Nanobody substitutions against a TfoX N-terminal domain-containing protein

The target is a TfoX N-terminal domain-containing protein from Actinomycetes.

Target sequence: MVTEDERRVADASRERLAGLAGPFLSRPGVTWGRMFSTEGLGVRGKIFAVVTHVGDLMAKVPEARADELVADGKVTRMIMRGREMREWVVSPADADDAAWIALLDESYAYLDAITPGG

Starting nanobody, numbered sequentially rather than by an antibody scheme: QVQLVESGGGLVQAGGSLRLSCAASGRILSVLDMGWYRQAPGKQRELVAAIYSSGSTEYGDFVKGRFTISRGNAKNTVYLQMNSLSVEDTAVYYCAALVLEPSDSGSRDPDFYFYWGQGTQVTVSS

The predicted pose of the binder on its target:
Amino acid sequence: MVTEDERRVADASRERLAGLAGPFLSRPGVTWGRMFSTEGLGVRGKIFAVVTHVGDLMAKVPEARADELVADGKVTRMIMRGREMREWVVSPADADDAAWIALLDESYAYLDAITPGG
Amino acid sequence: QVQLVESGGGLVQAGGSLRLSCAASGRILSVLDMGWYRQAPGKQRELVAAIYSSGSTEYGDFVKGRFTISRGNAKNTVYLQMNSLSVEDTAVYYCAALVLEPSDSGSRDPDFYFYWGQGTQVTVSS
Repeated sequence: MVTEDERRVADASRERLAGLAGPFLSRPGVTWGRMFSTEGLGVRGKIFAVVTHVGDLMAKVPEARADELVADGKVTRMIMRGREMREWVVSPADADDAAWIALLDESYAYLDAITPGG
Repeated sequence: QVQLVESGGGLVQAGGSLRLSCAASGRILSVLDMGWYRQAPGKQRELVAAIYSSGSTEYGDFVKGRFTISRGNAKNTVYLQMNSLSVEDTAVYYCAALVLEPSDSGSRDPDFYFYWGQGTQVTVSS
């Protein structure tokens, strides 16, 4: 059940991401999507980063980079059905803007590189 | 390719009930968030109900306890039980889902996509 506090954090995170999204949305093929309490950015159809219903930022980065970010205490790995994902990491809602921008840049660069141009 | 297939819409008298269903089909690893939006003519699309991967739920303010969202055993199906319907509930109801799919590019992890259904009409007569 989504608590009132979780909704408040998620609303703030969505507004925050919207405030950071402009430079990304100006890039070719980058789109914004919103569904329920989840909002995110994609490149040519693939989502590279999303704000979750509890306000955290999930992003996909190369596994070696995920290893570094986890070791530095900056992110945790996304867990799906009890298994850690190799490339999906979670940055907490209380990470600063510089951390979120850096993660968004890395994730965009990765997904743009592996997603064929049209 | 993933599709969302809605069913259960139709015509019902005010005070009546309907049960909507939506099933996600295709090459799917997981359906994370799933739920319903609605859109009446001349109005903006609005949230009806969502069920999250955590099992948590969210409802639009207009629902006022009349509707209940639930997820099927396979987790790729969602239901909306709509009770005490009024003419103001008349709208096209759209299923929506955040879906995790196997990578199509050799990446070691799956990718996320947003999907919308084509919509099912609900008409409430007075």

All structures and outcomes here are computed predictions, with no experiments behind them.

The first variant, D33S/L100F/Y115W in CDR1 and CDR3, comes out level with the starting design in the prediction. Binder Phe100 reaches target Met58, Met78 and Trp88 as well as the Met80 that leucine touches, but Ser33 loses the aspartate's hydrogen bond to target Thr38. Binder position 115 only grazes target Met35 either way. Gains and losses may cancel, and the starting design stays.

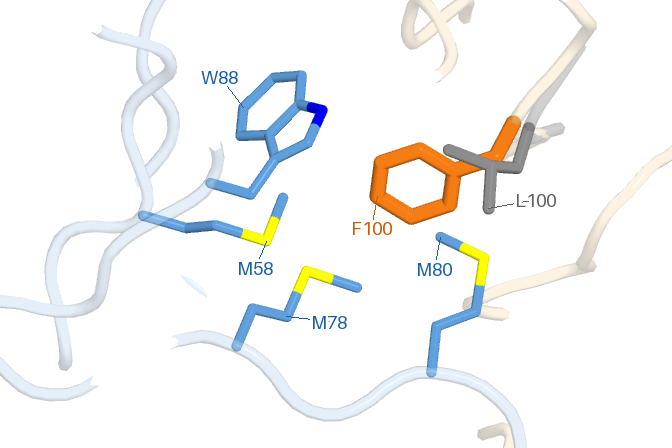
L100F beside target Met58, Met78, Met80 and Trp88, with the old side chain gray, the new one orange and target residues blue. Throughout, dashed lines are the polar contacts of just the one model drawn; the text goes by what most predictions agree on, which may be fewer bonds.

E58D, in CDR2, is predicted to stabilize the complex. Binder Glu58 forms a salt bridge with target Arg7, whereas the shorter aspartate has no consistent partner in this model. Binder Leu98 gains contact with target Thr38, while binder Asp33 loses its hydrogen bond there. The contacts do not explain the improvement, but E58D is carried forward.

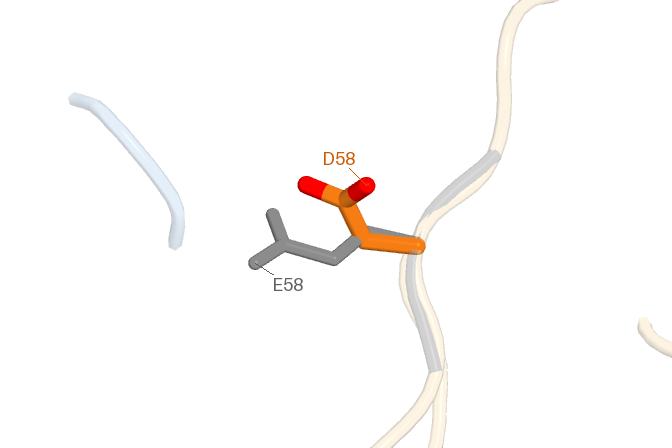
E58D, with the old binder laid onto the new pose and no target residue near enough to draw.

A50W/L98S, in CDR2 and CDR3, comes out far behind the best design so far in the prediction. Binder Ala50 lies against target Phe36, but tryptophan meets target Arg34 instead, and the pose shifts. The binder's framework residues Tyr37 and Leu47 both lose Phe36, and position 98 moves from target Thr38 to Met35. The indole probably crowds the space Phe36 needs, although L98S may contribute. Neither is kept.

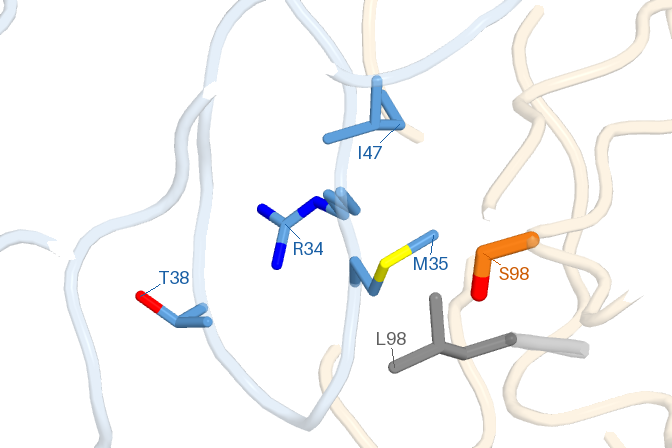
L98S with target Arg34, Met35, Thr38 and Ile47.

P110M, in CDR3, is predicted to destabilize the complex and is dropped. Methionine keeps the proline's backbone hydrogen bond to target Trp88, adds one to Lys60 and touches Met85. However, binder Asp109 loses its own backbone bond to Lys60, and binder Leu100 and Arg108 lose their packing against target Met80 and Arg86, respectively. Proline's rigidity may help hold the loop in a useful shape.

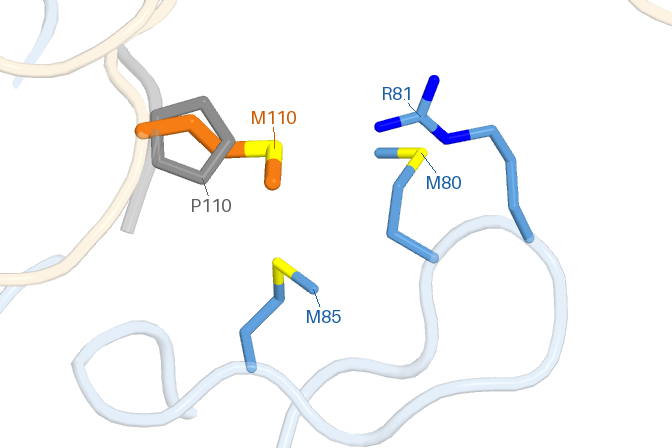
P110M with target Met80, Arg81 and Met85.

With F112A/Y113S, also in CDR3, the design comes out ahead in the prediction. Binder Ala112 gives up target Met58 and Met80 but still touches Ile47 and Trp88 and keeps the backbone-to-backbone hydrogen bond with Ile47. Where tyrosine rests against target Gly45 and Lys46, binder Ser113 hydrogen bonds to the Gly45 backbone. Binder Asp33 also regains its bond to target Thr38. Smaller side chains may let the loop settle along the target strand, though their separate effects are unknown. Both are carried forward.

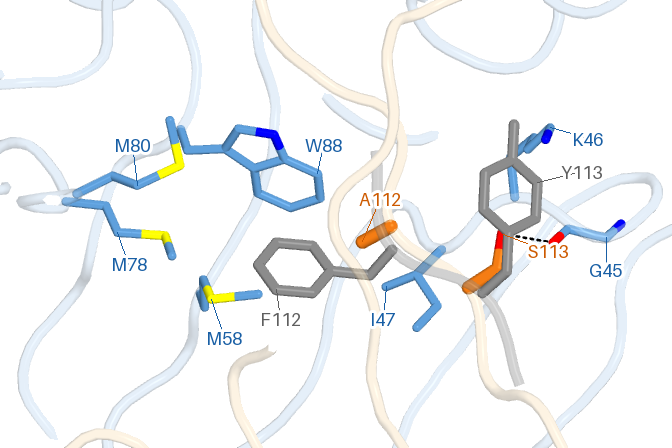
F112A/Y113S with target Gly45, Lys46, Ile47, Met58, Met80 and Trp88.

L29F, in CDR1, leaves the prediction essentially unchanged. The backbone hydrogen bond to target Arg81 persists, and the new ring lies against target Met80, Arg81 and Met85. These long, flexible side chains may offer little reward for extra packing. The binder keeps Leu29.

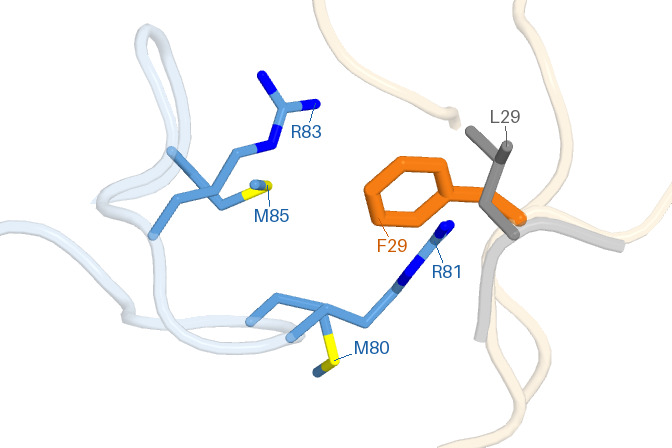
L29F with target Met80, Arg81, Arg83 and Met85.

D33V/Y52T/A112W, spanning all three CDRs, is predicted to destabilize the complex severely. Binder Tyr52 touches target Val2, Phe36, Ser37 and His53 and hydrogen bonds to Ser37, and threonine sustains none of this. Binder Val33 stays against Phe36, but its side chain cannot hydrogen bond to target Thr38. Binder Trp112 recovers target Met58 and Met80 without making up the difference. Losing the tyrosine is a plausible cause, though it is not isolated, and the variant is discarded.

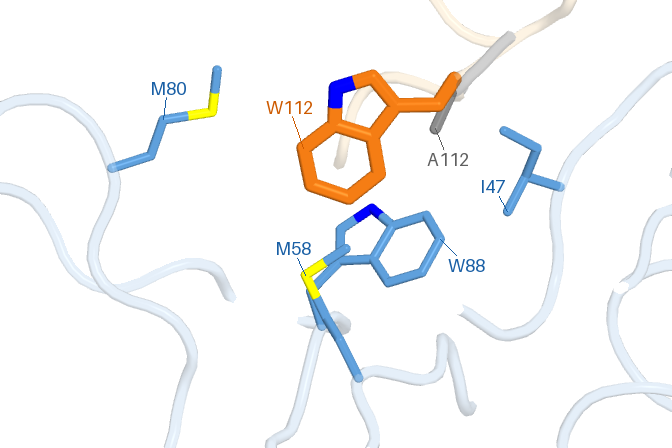
A112W with target Ile47, Met58, Met80 and Trp88.

S56W, in CDR2, roughly ties with the best design so far in the prediction. Serine touches only target Val2, while tryptophan also reaches Glu6, His53 and Val54. In exchange, binder Tyr52 loses contact with Val2 and binder Thr57 loses its backbone hydrogen bond to it. The ring seems to trade one set of contacts for another, and it is not adopted.

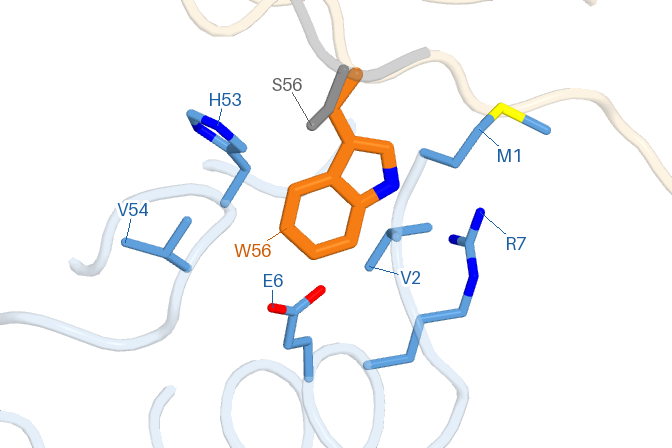
S56W with target Met1, Val2, Glu6, Arg7, His53 and Val54.

The prediction puts Y52N/D109E/S113N, in CDR2 and CDR3, far behind. Binder Asn52 holds none of the tyrosine's contacts. Binder Glu109 forms a salt bridge with target Arg86 but loses the aspartate's hydrogen bonds to the backbone of target Glu87 and Trp88, while binder Asn113 preserves the bond to target Gly45. A second large drop involving Tyr52 strengthens the suspicion that it matters, though the other substitutions may share the blame. None is kept.

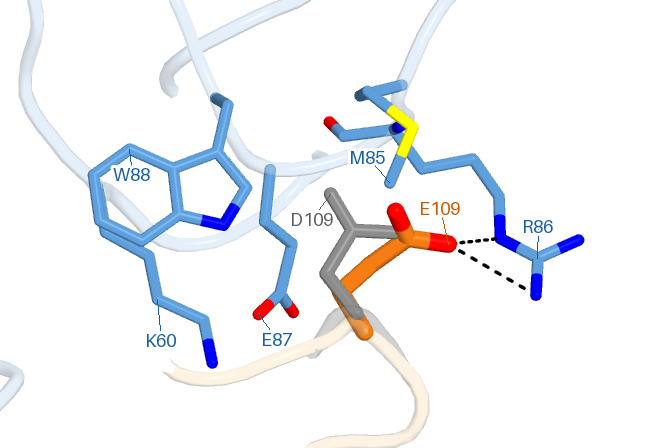
D109E with target Lys60, Met85, Arg86, Glu87 and Trp88.

D33H/M34Y/A96W, in CDR1 and CDR3, comes out behind in the prediction and is set aside. Binder His33 only brushes target Thr38 and His53, without the aspartate's hydrogen bond or its contact with target Phe36. Binder Tyr34 loses the methionine's marginal contact with Phe36, and Trp96 keeps target Met35 but loses Phe36, which alanine touches. Binder Tyr52 leaves that ring too, suggesting that the added bulk collectively disrupts the pocket around it.

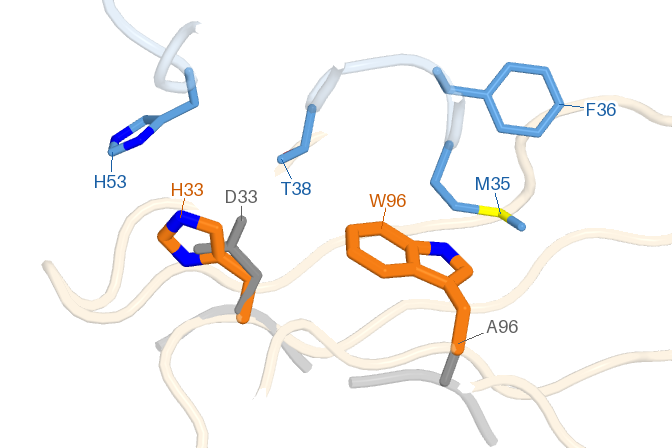
A96W and D33H with target Met35, Phe36, Thr38 and His53.

L32F/D33N, in CDR1, makes no clear difference to predicted stability. Binder Phe32 extends the leucine's contact with target Met78 to Thr52 and Met58. Binder Asn33 retains target Phe36 and the hydrogen bond to Thr38, adding another to the Met35 backbone. The Thr38 bond therefore appears not to need a charge. The extra contacts bring no evident benefit, so the best design so far stands.

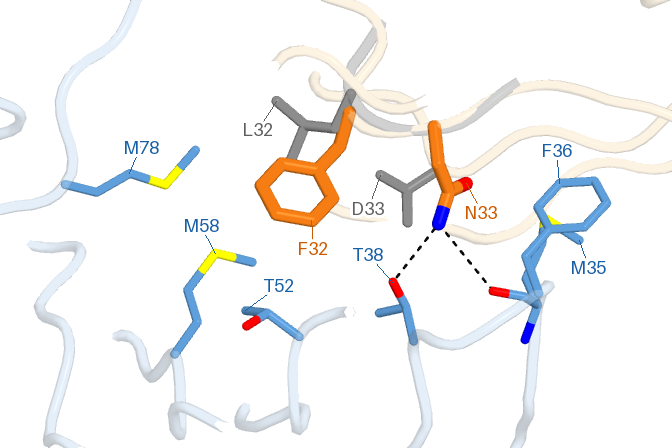
L32F/D33N with target Met35, Phe36, Thr38, Thr52, Met58 and Met78.

V31I/L32F/S53Y, in CDR1 and CDR2, is predicted to stabilize the complex. Binder Val31 and Ser53 have no consistent partners, whereas Ile31 grazes target Met80 and Tyr53 lies against target His53 and Met78. Binder Phe32 covers target Met58 and Met80 as well as Met78. Aromatic rings pair well with methionine, so fuller coverage of this patch may outweigh losses such as the salt bridge from binder Asp111 to target Lys46. The credit belongs to the set, and all three are carried forward.

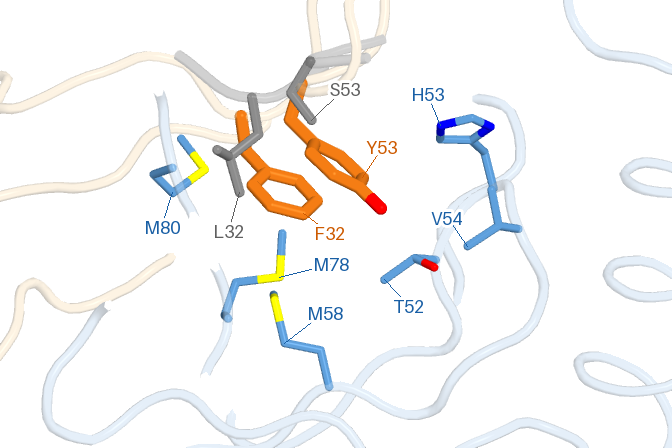
L32F and S53Y with target Thr52, His53, Val54, Met58, Met78 and Met80.

R108E/D109R reverses two neighboring CDR3 charges and comes out about even in the prediction. Binder position 108 exchanges a backbone hydrogen bond to target Arg86 for a salt bridge with it. Binder Arg109 loses the aspartate's bonds to the backbone of target Arg86, Glu87 and Trp88 and sits near the like-charged Arg86, but forms salt bridges with target Glu63 and Glu87. This surface carries both charges, which may explain why either arrangement is tolerated. The original pair stays.

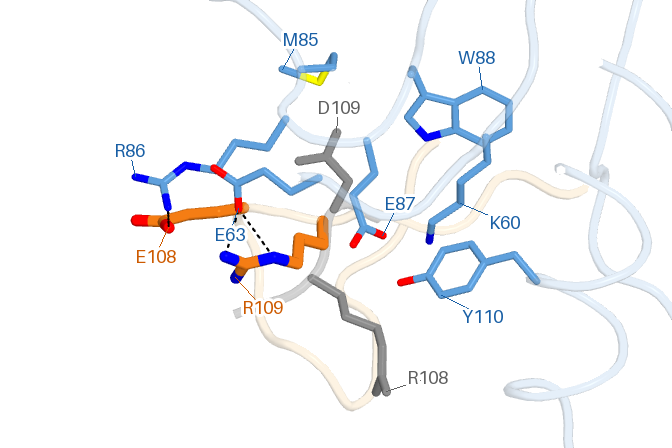
R108E/D109R with target Lys60, Glu63, Arg86, Glu87 and Trp88.

F32P/S113G, in CDR1 and CDR3, falls far behind in the prediction. Binder Pro32 loses the phenylalanine's hold on target Met58, Met78 and Met80. Binder Gly113 lacks the serine's hydrogen bond to target Gly45 and only skims Ile47. Proline restricts the backbone and glycine loosens it, so altered loop shapes could add to the cost of either lost interaction. Both are dropped.

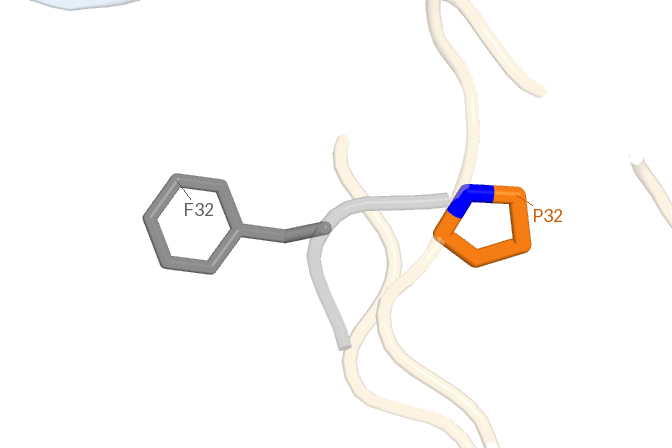
F32P, with the old binder overlaid on the new pose and no target residue close enough to show.

I31V/T57Y, in CDR1 and CDR2, is predicted to leave stability about where it is. Returning to valine removes a faint contact with target Met80. Binder Tyr57 adds contact with target Met1 and keeps the main-chain hydrogen bond with Val2. This suggests that Ile31 contributes little, although T57Y could mask an effect. The variant is not adopted.

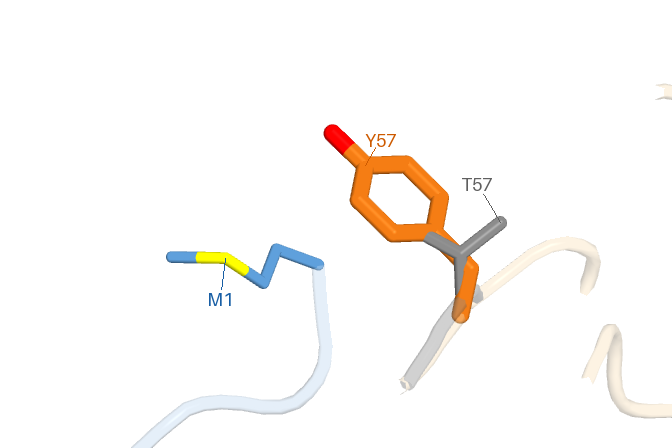
T57Y with target Met1.

Y59F, in CDR2, comes out level with the best design so far in the prediction. Binder Tyr59 has no lasting contact, while phenylalanine touches target Met1. Chain ends are often mobile, which may be why reaching Met1 again earns nothing. The tyrosine stays.

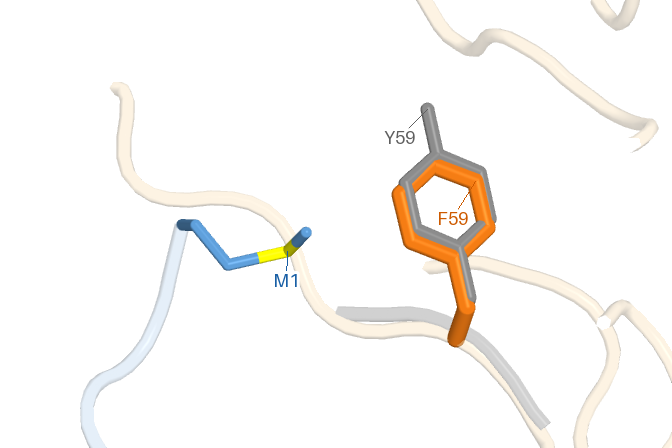
Y59F with target Met1.

The best design overall carries V31I/L32F/S53Y/E58D/F112A/Y113S and comes out far ahead of the start in the prediction, with a confidently modelled interface.

Final sequence: QVQLVESGGGLVQAGGSLRLSCAASGRILSIFDMGWYRQAPGKQRELVAAIYYSGSTDYGDFVKGRFTISRGNAKNTVYLQMNSLSVEDTAVYYCAALVLEPSDSGSRDPDASFYWGQGTQVTVSS

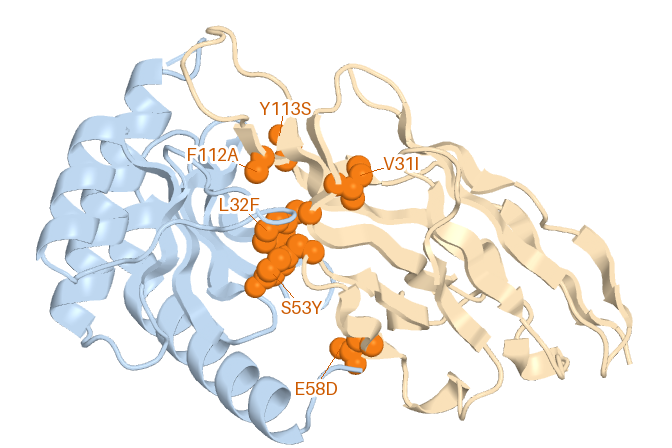
The whole final complex, with the target pale blue, the binder pale orange and side chains that differ from the start as orange spheres.

Against this target, the predictions favor a binder that encloses target Phe36. That means small side chains at binder Ala50 and Ala96, framework Tyr37 and Leu47 around the ring, and tyrosine at 52 reaching on to target Ser37 and His53. Binder position 33 suits aspartate or asparagine, either of which hydrogen bonds to target Thr38. The predictions also favor aromatic rings at binder 32 and 53, which together cover target His53, Met58, Met78 and Met80. Aspartate is preferred to glutamate at binder 58 for unclear reasons, since it ends up with the same salt bridge to target Arg7.

In CDR3, the favored binder keeps Pro110 near target Lys60 and Trp88 and pairs a small Ala112 with a polar Ser113, making hydrogen bonds to the backbone of target Ile47 and Gly45. The charges at binder 108 and 109 can be swapped together. The substitutions to avoid, judging mostly from combined variants, are those that add bulk around target Phe36, shrink binder Tyr52, remove Pro110, or introduce proline at 32 with glycine at 113. Extra aromatic contacts from binder positions 29, 56, 57 and 59 bring no predicted gain.